Editing a minibinder against a Bacteroidota plasmid stabilization system protein

The target is a plasmid stabilization system protein from Bacteroidota, possibly one domain of it.

Target sequence: MAFKVVIKPEAEQELLEALKWYDSKEINLGSELYFEISKLIDAIQENPNLFQKRYKDFRITFTKRFRYGIHYTLEKDIIYIHAILHTSQKSPK

Starting binder sequence: QRKTIMINLLAIEEDGGLRVLAVLEYDDGTYQYFDANTGKLSDISEAEVEELEELVSEDEWMENLWEGLAELSDEQFEAFADALQNALANQ

A model of the two together, with the target as the first chain:
């Protein structure tokens, strides 16, 4: 079964803000973050059940270099990305 | 080579701090855990996994996990994330 990915508006805004921040620090850093996030989302899409479902059906995994957590749920054949946050930011509710 | 079928992230209170673990379940019914604080991957029995789960506060799971992760050095976090990505590749 093919899974579809939906990035919710708050997660989209979090990603955009992170990309802008890293681009302001060094040329191409935002692109490197985007690539790492995209590869991780692709991996989630291939096996969304790999990470154990916990409280409120949330699942979480992390980028390696940039310390971002991707918070998601799986509802039928749709993967909802709820948050993309650096570990120094507040945890999502 | 055995395949990873489940990754469970835990934060457990020990000695006034938080110990962050990734428990890996394999398709042959065996388990390992990666301790983010020490960087060590170790075999663990199913019974021991159940004991670790009993120490987890379910309604505080995300907050404790996040707090424990935030306390890791960059080197510790990178090793932890790398262990997760290796498990992802081994499915």
């Amino acid at each position: 079964m093919a899974f579809k990915v939906v990035i919710k508006p708050e997660a989209e805004q979090e990603l955009l803000e992170a990309l802008k921040w890293y681009d302001s620090k060094e040329i191409n850093l935002g692109s490197e973050l985007y690539f790492e996030i995209s590869k991780l989302i692709d991996a989630i899409q291939e096996n969304p059940n790999l990470f154990q479902k916990r409280y409120k059906d949330f699942r979480i995994t992390f980028t390696k270099r940039f310390r971002y957590g991707i918070h998601y749920t799986l509802e039928k054949d749709i993967i909802y990305i709820h948050a993309i946050l650096h570990t120094s930011q507040k945890s999502p509710k | 080579q055995r395949k990873t079928i489940m990754i469970n992230l835990l934060a457990i209170e020990e000695d006034g701090g938080l110990r962050v673990l990734a428990v890996l379940e394999y398709d042959d019914g065996t388990y390992q855990y990666f301790d983010a604080n020490t960087g060590k991957l170790s075999d663990i029995s199913e019974a021991e996994v159940e004991e670790l789960e009993e120490l987890v506060s379910e309604d505080e799971w995300m907050e404790n996990l996040w707090e424990g992760l935030a306390e890791l050095s960059d080197e510790q976090f990178e090793a932890f994330a790398d262990a997760l990505q290796n498990a992802l590749a081994n499915q």

All structures and effects on binding described here are computed, not measured.

The first variant combines L9P and W66M, and it is level with the starting design by the score. In the binder's first strand, proline loses most of Leu9's contact with target Ile60. In the second helix, Trp66 lies across a broad target patch that includes Ile60, Phe62 and Leu85, and hydrogen bonds to the backbone of Thr87 and Gln89. Methionine keeps only the packing against Phe62 and Thr87. New contacts from binder Leu65 and Leu84 to target Phe62 may compensate. Neither edit is kept.

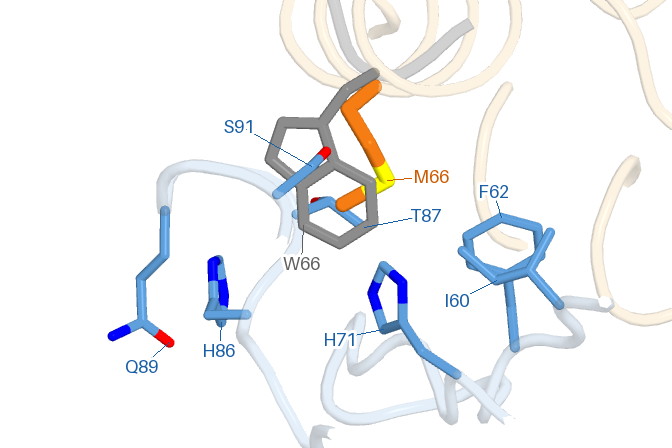
W66M near target Ile60, Phe62 and Thr87, with the old side chain gray, the new one orange and target residues blue. These views use one predicted model apiece and draw its polar contacts as dashes; the description keeps to bonds found in a majority of the models.

F77D, in the binder's third helix, gives a far poorer predicted binder. Phe77 rests against target Phe62, Arg67 and Thr87, whereas the aspartate variant cannot be placed reliably on the target. Burying a short, charged group where an aromatic ring sat is probably costly, even with an arginine nearby.

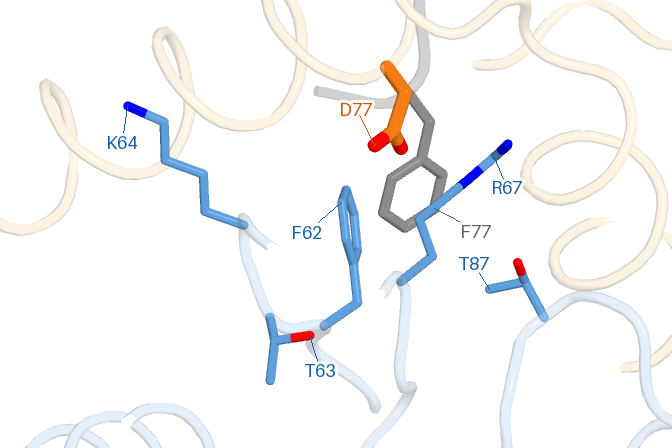
F77D beside target Phe62, Arg67 and Thr87.

One position along, E78Q is predicted to be harmless. Glutamate and glutamine both lie against target Lys64, which suggests that this contact needs the side chain's reach more than its charge. The starting design stays in place.

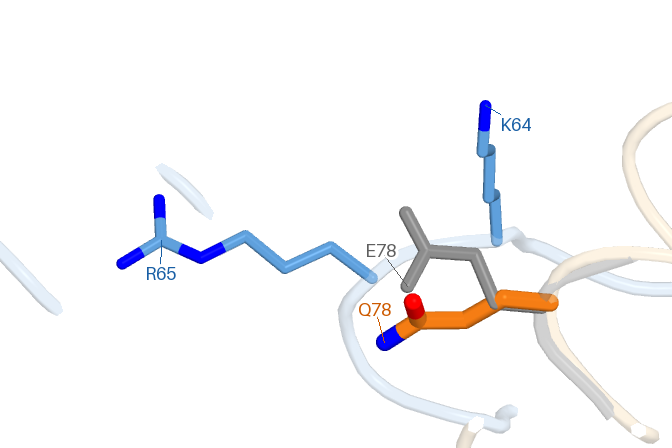
E78Q beside target Lys64 and Arg65.

The variant with L10D and E58W underperforms in silico. Glu58, in the binder's second helix, forms a salt bridge with target Arg54, while tryptophan settles against target Tyr55 and Lys56. On the binder's strand, Leu10 only grazes Arg54, and aspartate finds no steady partner. Binder Asn8 and Trp61 also lose their hold on Arg54, so disruption around this arginine is a plausible cause, though neither edit can be blamed alone.

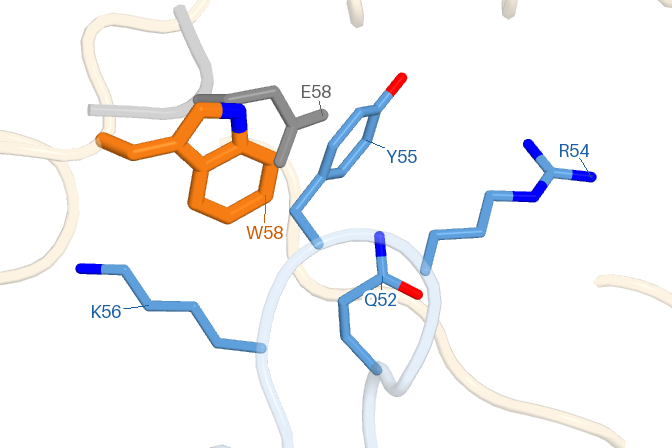
E58W with target Arg54, Tyr55 and Lys56.

Together, I5L, W61Q and Q91L are predicted to be harmful. Binder position 5 brushes target Leu50 with either side chain. In the second helix, Gln61 hydrogen bonds to target Arg54 but gives up the tryptophan's packing against Arg54 and Ile60, and binder Glu58 loses its salt bridge. At the binder's end, Leu91 trades a hydrogen bond with target Asn47 for contact with Leu50. The lost aromatic surface and polar pairings may outweigh the gains.

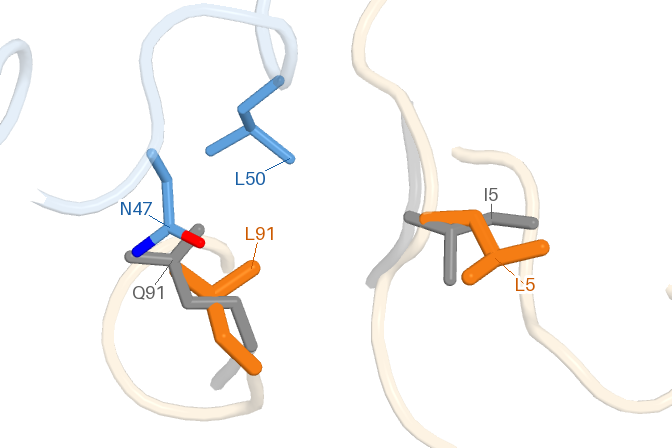
Q91L and I5L with target Asn47 and Leu50.

W66T performs about as well in silico as the starting design, which remains the best design so far. Threonine replaces the tryptophan's broad footprint with a hydrogen bond to target Ser91, while binder Met62 shifts from target Ile60 to Phe58. The large ring appears less important than its extensive contacts would suggest.

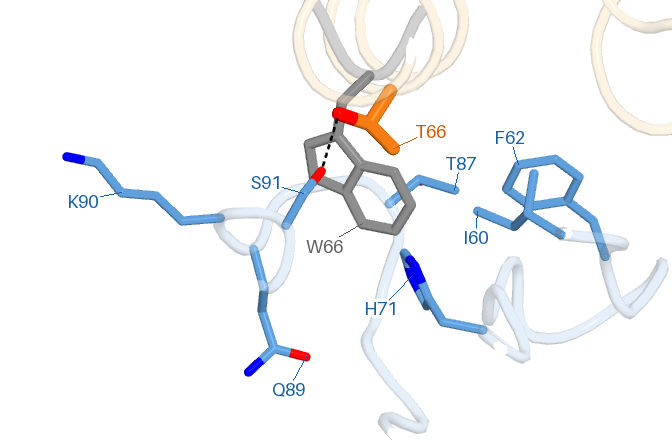
W66T among target Ile60, Phe62, Thr87 and Ser91.

W66L is predicted to be neutral and is not kept. Leucine touches target Phe62 and Ser91, and its side chain cannot make the tryptophan's hydrogen bonds. Since a small polar residue and a medium nonpolar one both serve, binder position 66 seems tolerant.

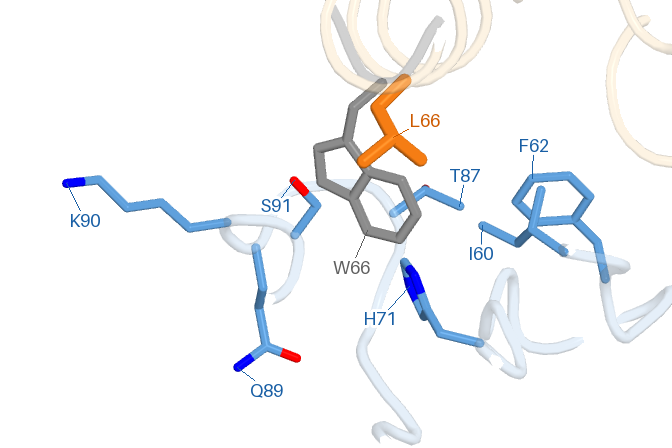
W66L among target Phe62, His71 and Ser91.

Pairing D59E with W66M gives a variant that is superior by the score. In the binder's second helix, Asp59 scarcely reaches target Tyr55, but glutamate, longer by a methylene group, lies against it. Met66 again meets target Phe62 and Thr87, and binder Leu9 gains contact with Phe62. The added reach may help, although neither edit is tested alone. Both are carried forward.

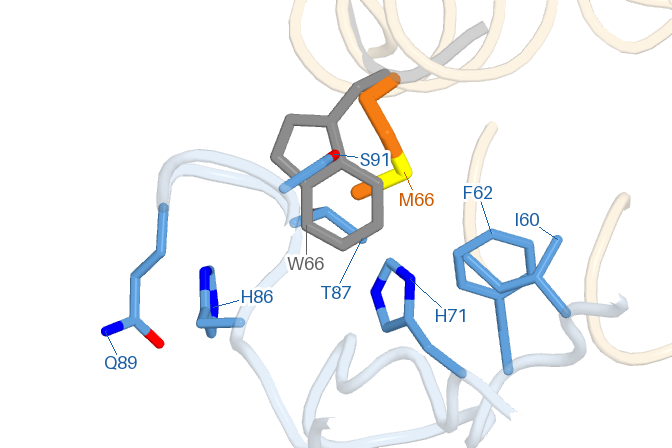
W66M with target Phe62, His71 and Thr87.

With L69A added, the binder outperforms the best design so far in silico by a wide margin. Near the end of the second helix, alanine keeps both the packing against target Phe62 and the backbone hydrogen bond to Arg67, so the local contacts do not explain the gain. Elsewhere, binder Trp61 reaches target Phe58 and Arg59, and binder Leu9 moves from target Ile60 to Phe51. The smaller side chain may let the helix seat more comfortably. The edit is kept.

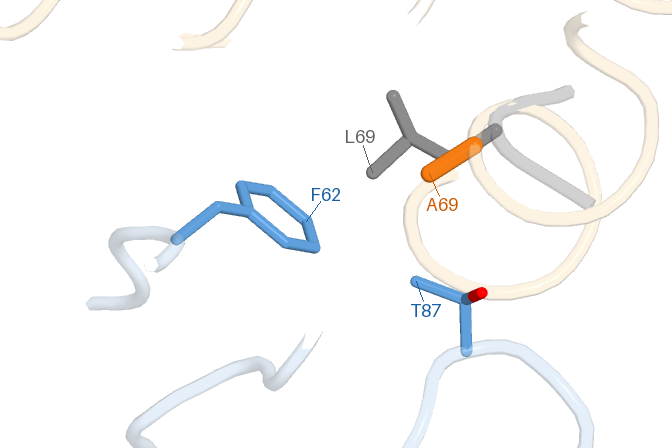
L69A beside target Phe62 and Thr87.

The combination of L72F and F77A is far inferior by the score. Binder loop residue 72 keeps its backbone hydrogen bond to target Arg67. Binder Phe77, however, spans target Phe62, Lys64, Arg67 and Thr87, and alanine reaches only Arg67. Binder Met62 and Leu65 also lose target Ile60. A need for the ring at 77 would agree with F77D, though L72F may contribute.

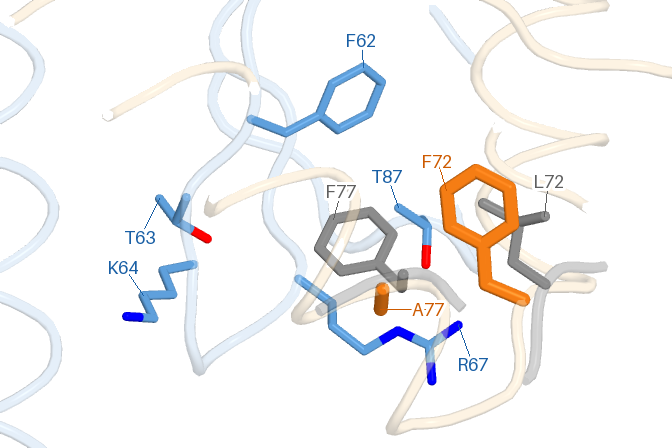
F77A and L72F with target Phe62, Lys64, Arg67 and Thr87.

N8D, E53Q and A70H together make a better predicted binder. On the binder's strand, Asp8 turns a hydrogen bond with target Arg54 into a salt bridge, while Gln53 in the first helix gives up the bridge that glutamate made. In effect, the arginine changes acidic partners. In the second helix, His70 retains alanine's contact with target Thr87 and adds packing against Ser88 and a backbone hydrogen bond to Arg67. Either site could account for the gain, and all three edits join the best design so far.

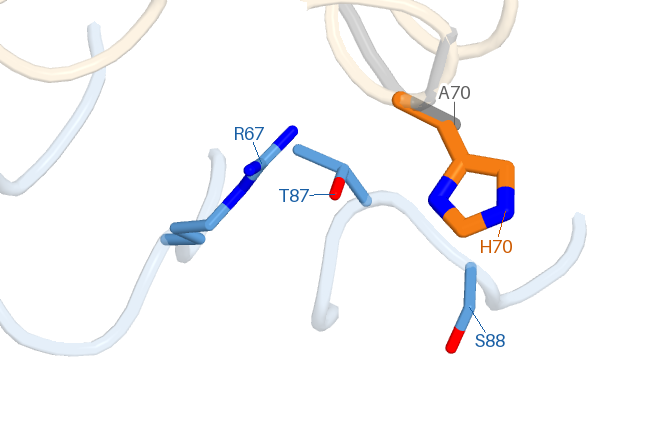
A70H beside target Arg67, Thr87 and Ser88.

V56Y with M62R is predicted to be very harmful, and no dependable bound arrangement emerges. Binder Val56, in a loop, only skims target Arg54, but Met62 in the second helix nestles among target Phe58, Ile60, His71, Ser91 and Pro92. Arginine would bring a charge into this largely nonpolar site, and tyrosine may crowd the loop.

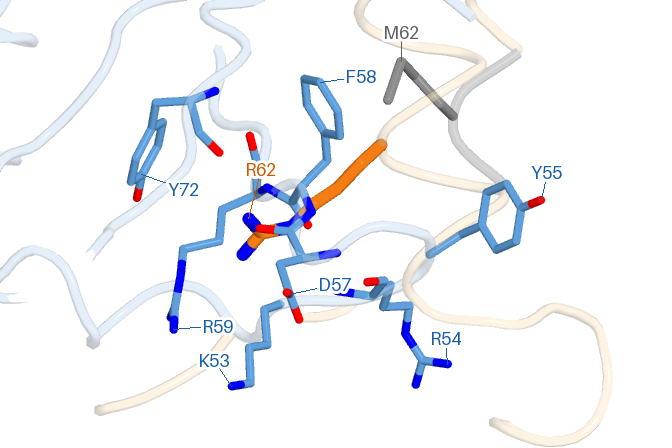
M62R overlaid on the earlier design's pose, with target Arg54, Tyr55, Phe58 and Arg59.

A variant carrying D8N, H70E and D74A underperforms badly in silico, and its position on the target is uncertain. The edits remove the charges that pair binder Asp8 with target Arg54 and binder Asp74, in the third helix, with target Arg67. They also replace the histidine that lies against target Thr87 and Ser88. Poorer charge matching is a reasonable inference, but the effects cannot be separated.

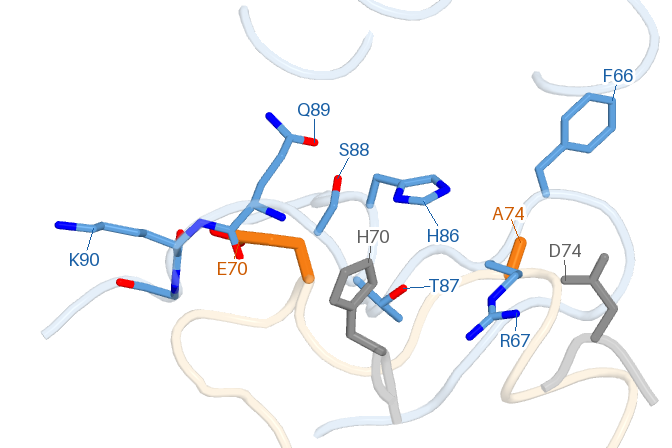
H70E and D74A overlaid on the earlier design's pose, with target Arg67, Thr87 and Ser88.

M6L, D74Q and F77D yield a much poorer predicted binder, with no convincing model of the complex. Met6 on the binder's strand had rested against target Gln52, and glutamine at 74 cannot form a salt bridge with target Arg67. F77D was severely damaging alone in the starting design, so it may be sufficient here too.

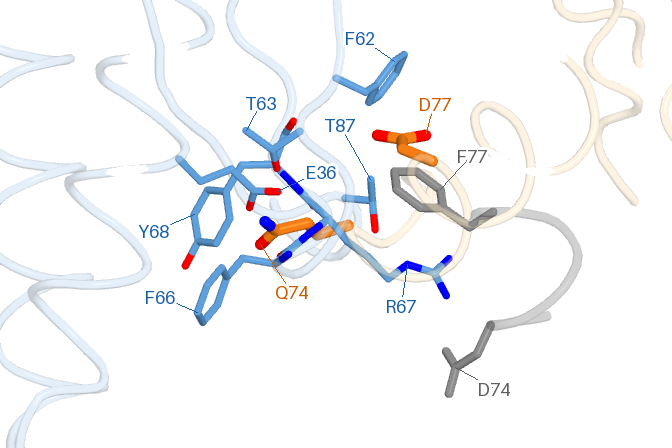
F77D and D74Q overlaid on the earlier design's pose, with target Phe62, Arg67 and Thr87.

With L9F, E59A and D82T, the design is greatly inferior by the score and has no trustworthy placement. Binder Leu9 fits against target Phe51 and Phe62, where another ring may be too bulky. Alanine at 59 lacks glutamate's reach toward target Tyr55, and threonine at 82, in the third helix, lacks the charge that pairs with target Lys64. Any of these could matter.

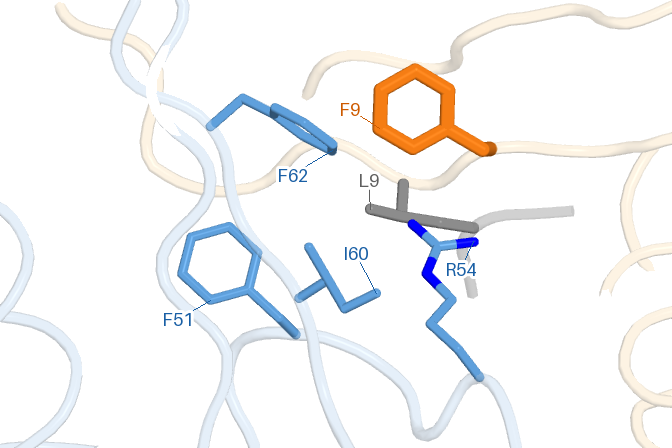
L9F among target Phe51, Ile60 and Phe62.

L84K on its own is predicted to be strongly harmful. Leu84, in the binder's third helix, lies against target Phe51 and Phe62, and with lysine there the complex cannot be modelled with confidence. The likely reason is that these rings shield the charge from water without offering an acidic partner.

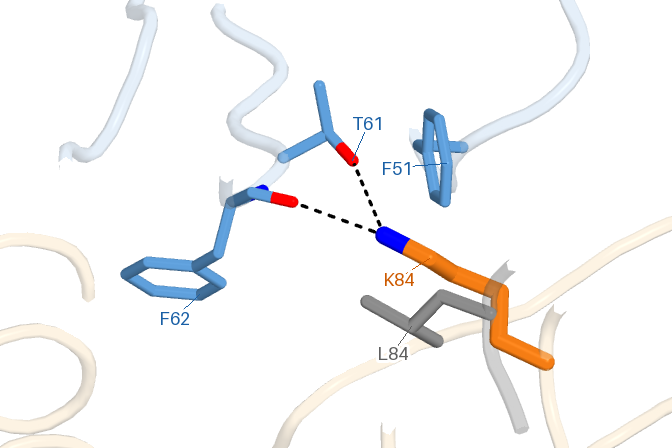
L84K beside target Phe51, Thr61 and Phe62.

The variant with M62H and L65W, both in the second helix, greatly underperforms in silico and finds no reliable binding position. Histidine is more polar and less flexible than the methionine that fits against target Phe58 and Ile60. Tryptophan may overfill the space that binder Leu65 occupies beside target Ile60 and Phe62. Neither edit is kept.

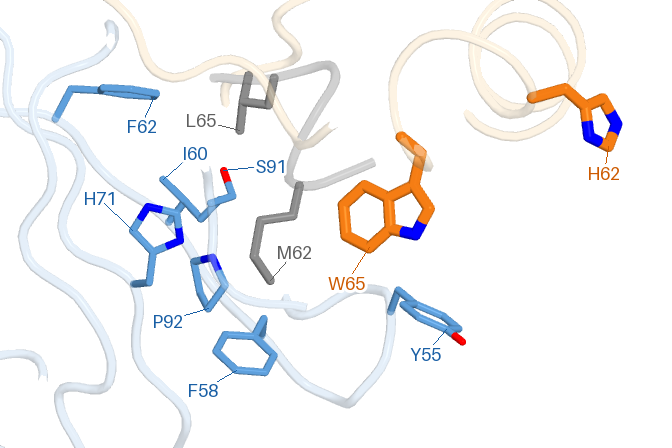
L65W and M62H overlaid on the earlier design's pose, with target Phe58, Ile60, Phe62 and His71.

The best design overall carries N8D, E53Q, D59E, W66M, L69A and A70H. It is a far better predicted binder than the starting design, and its interface is modelled with confidence.

Final binder sequence: QRKTIMIDLLAIEEDGGLRVLAVLEYDDGTYQYFDANTGKLSDISEAEVEELQELVSEEEWMENLMEGAHELSDEQFEAFADALQNALANQ

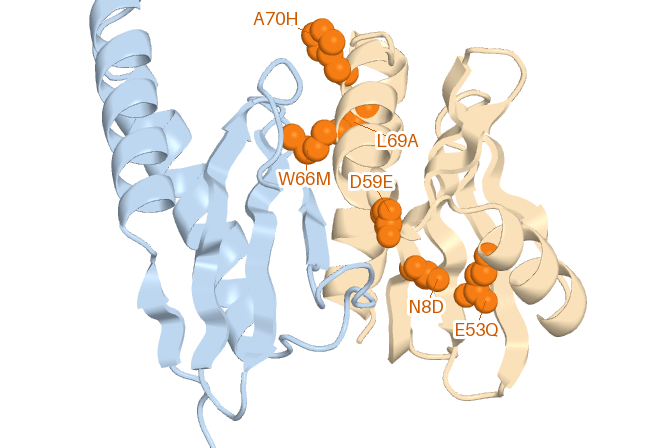
The whole final complex, with the target pale blue, the binder pale orange and side chains that differ from the start as orange spheres.

Against this target, the predictions favor a binder that covers the nonpolar surface around Phe51, Ile60 and Phe62. Binder Ile7 pairs its backbone with target Leu50 and Gln52, while binder Leu9, Trp61, Met62, Leu65, Phe77, Phe80, Leu84 and Leu88 supply the hydrophobic face. Single edits most clearly support keeping the aromatic ring at 77 and the leucine at 84, and using a small alanine at 69. Position 66 accepts varied side chains.

Around that face, the predictions favor acids opposite the target's basic residues: binder Asp8 and Glu58 for Arg54, Asp74 for Arg67, and Asp82 for Lys64, although the charge at 78 appears dispensable. Support for these pairings, and for binder Glu59 and His70, comes from combined edits and is less certain. The changes to avoid are charges within the hydrophobic face and, more tentatively, larger rings at 9 and 65 or edits that leave the target's arginines without acidic partners.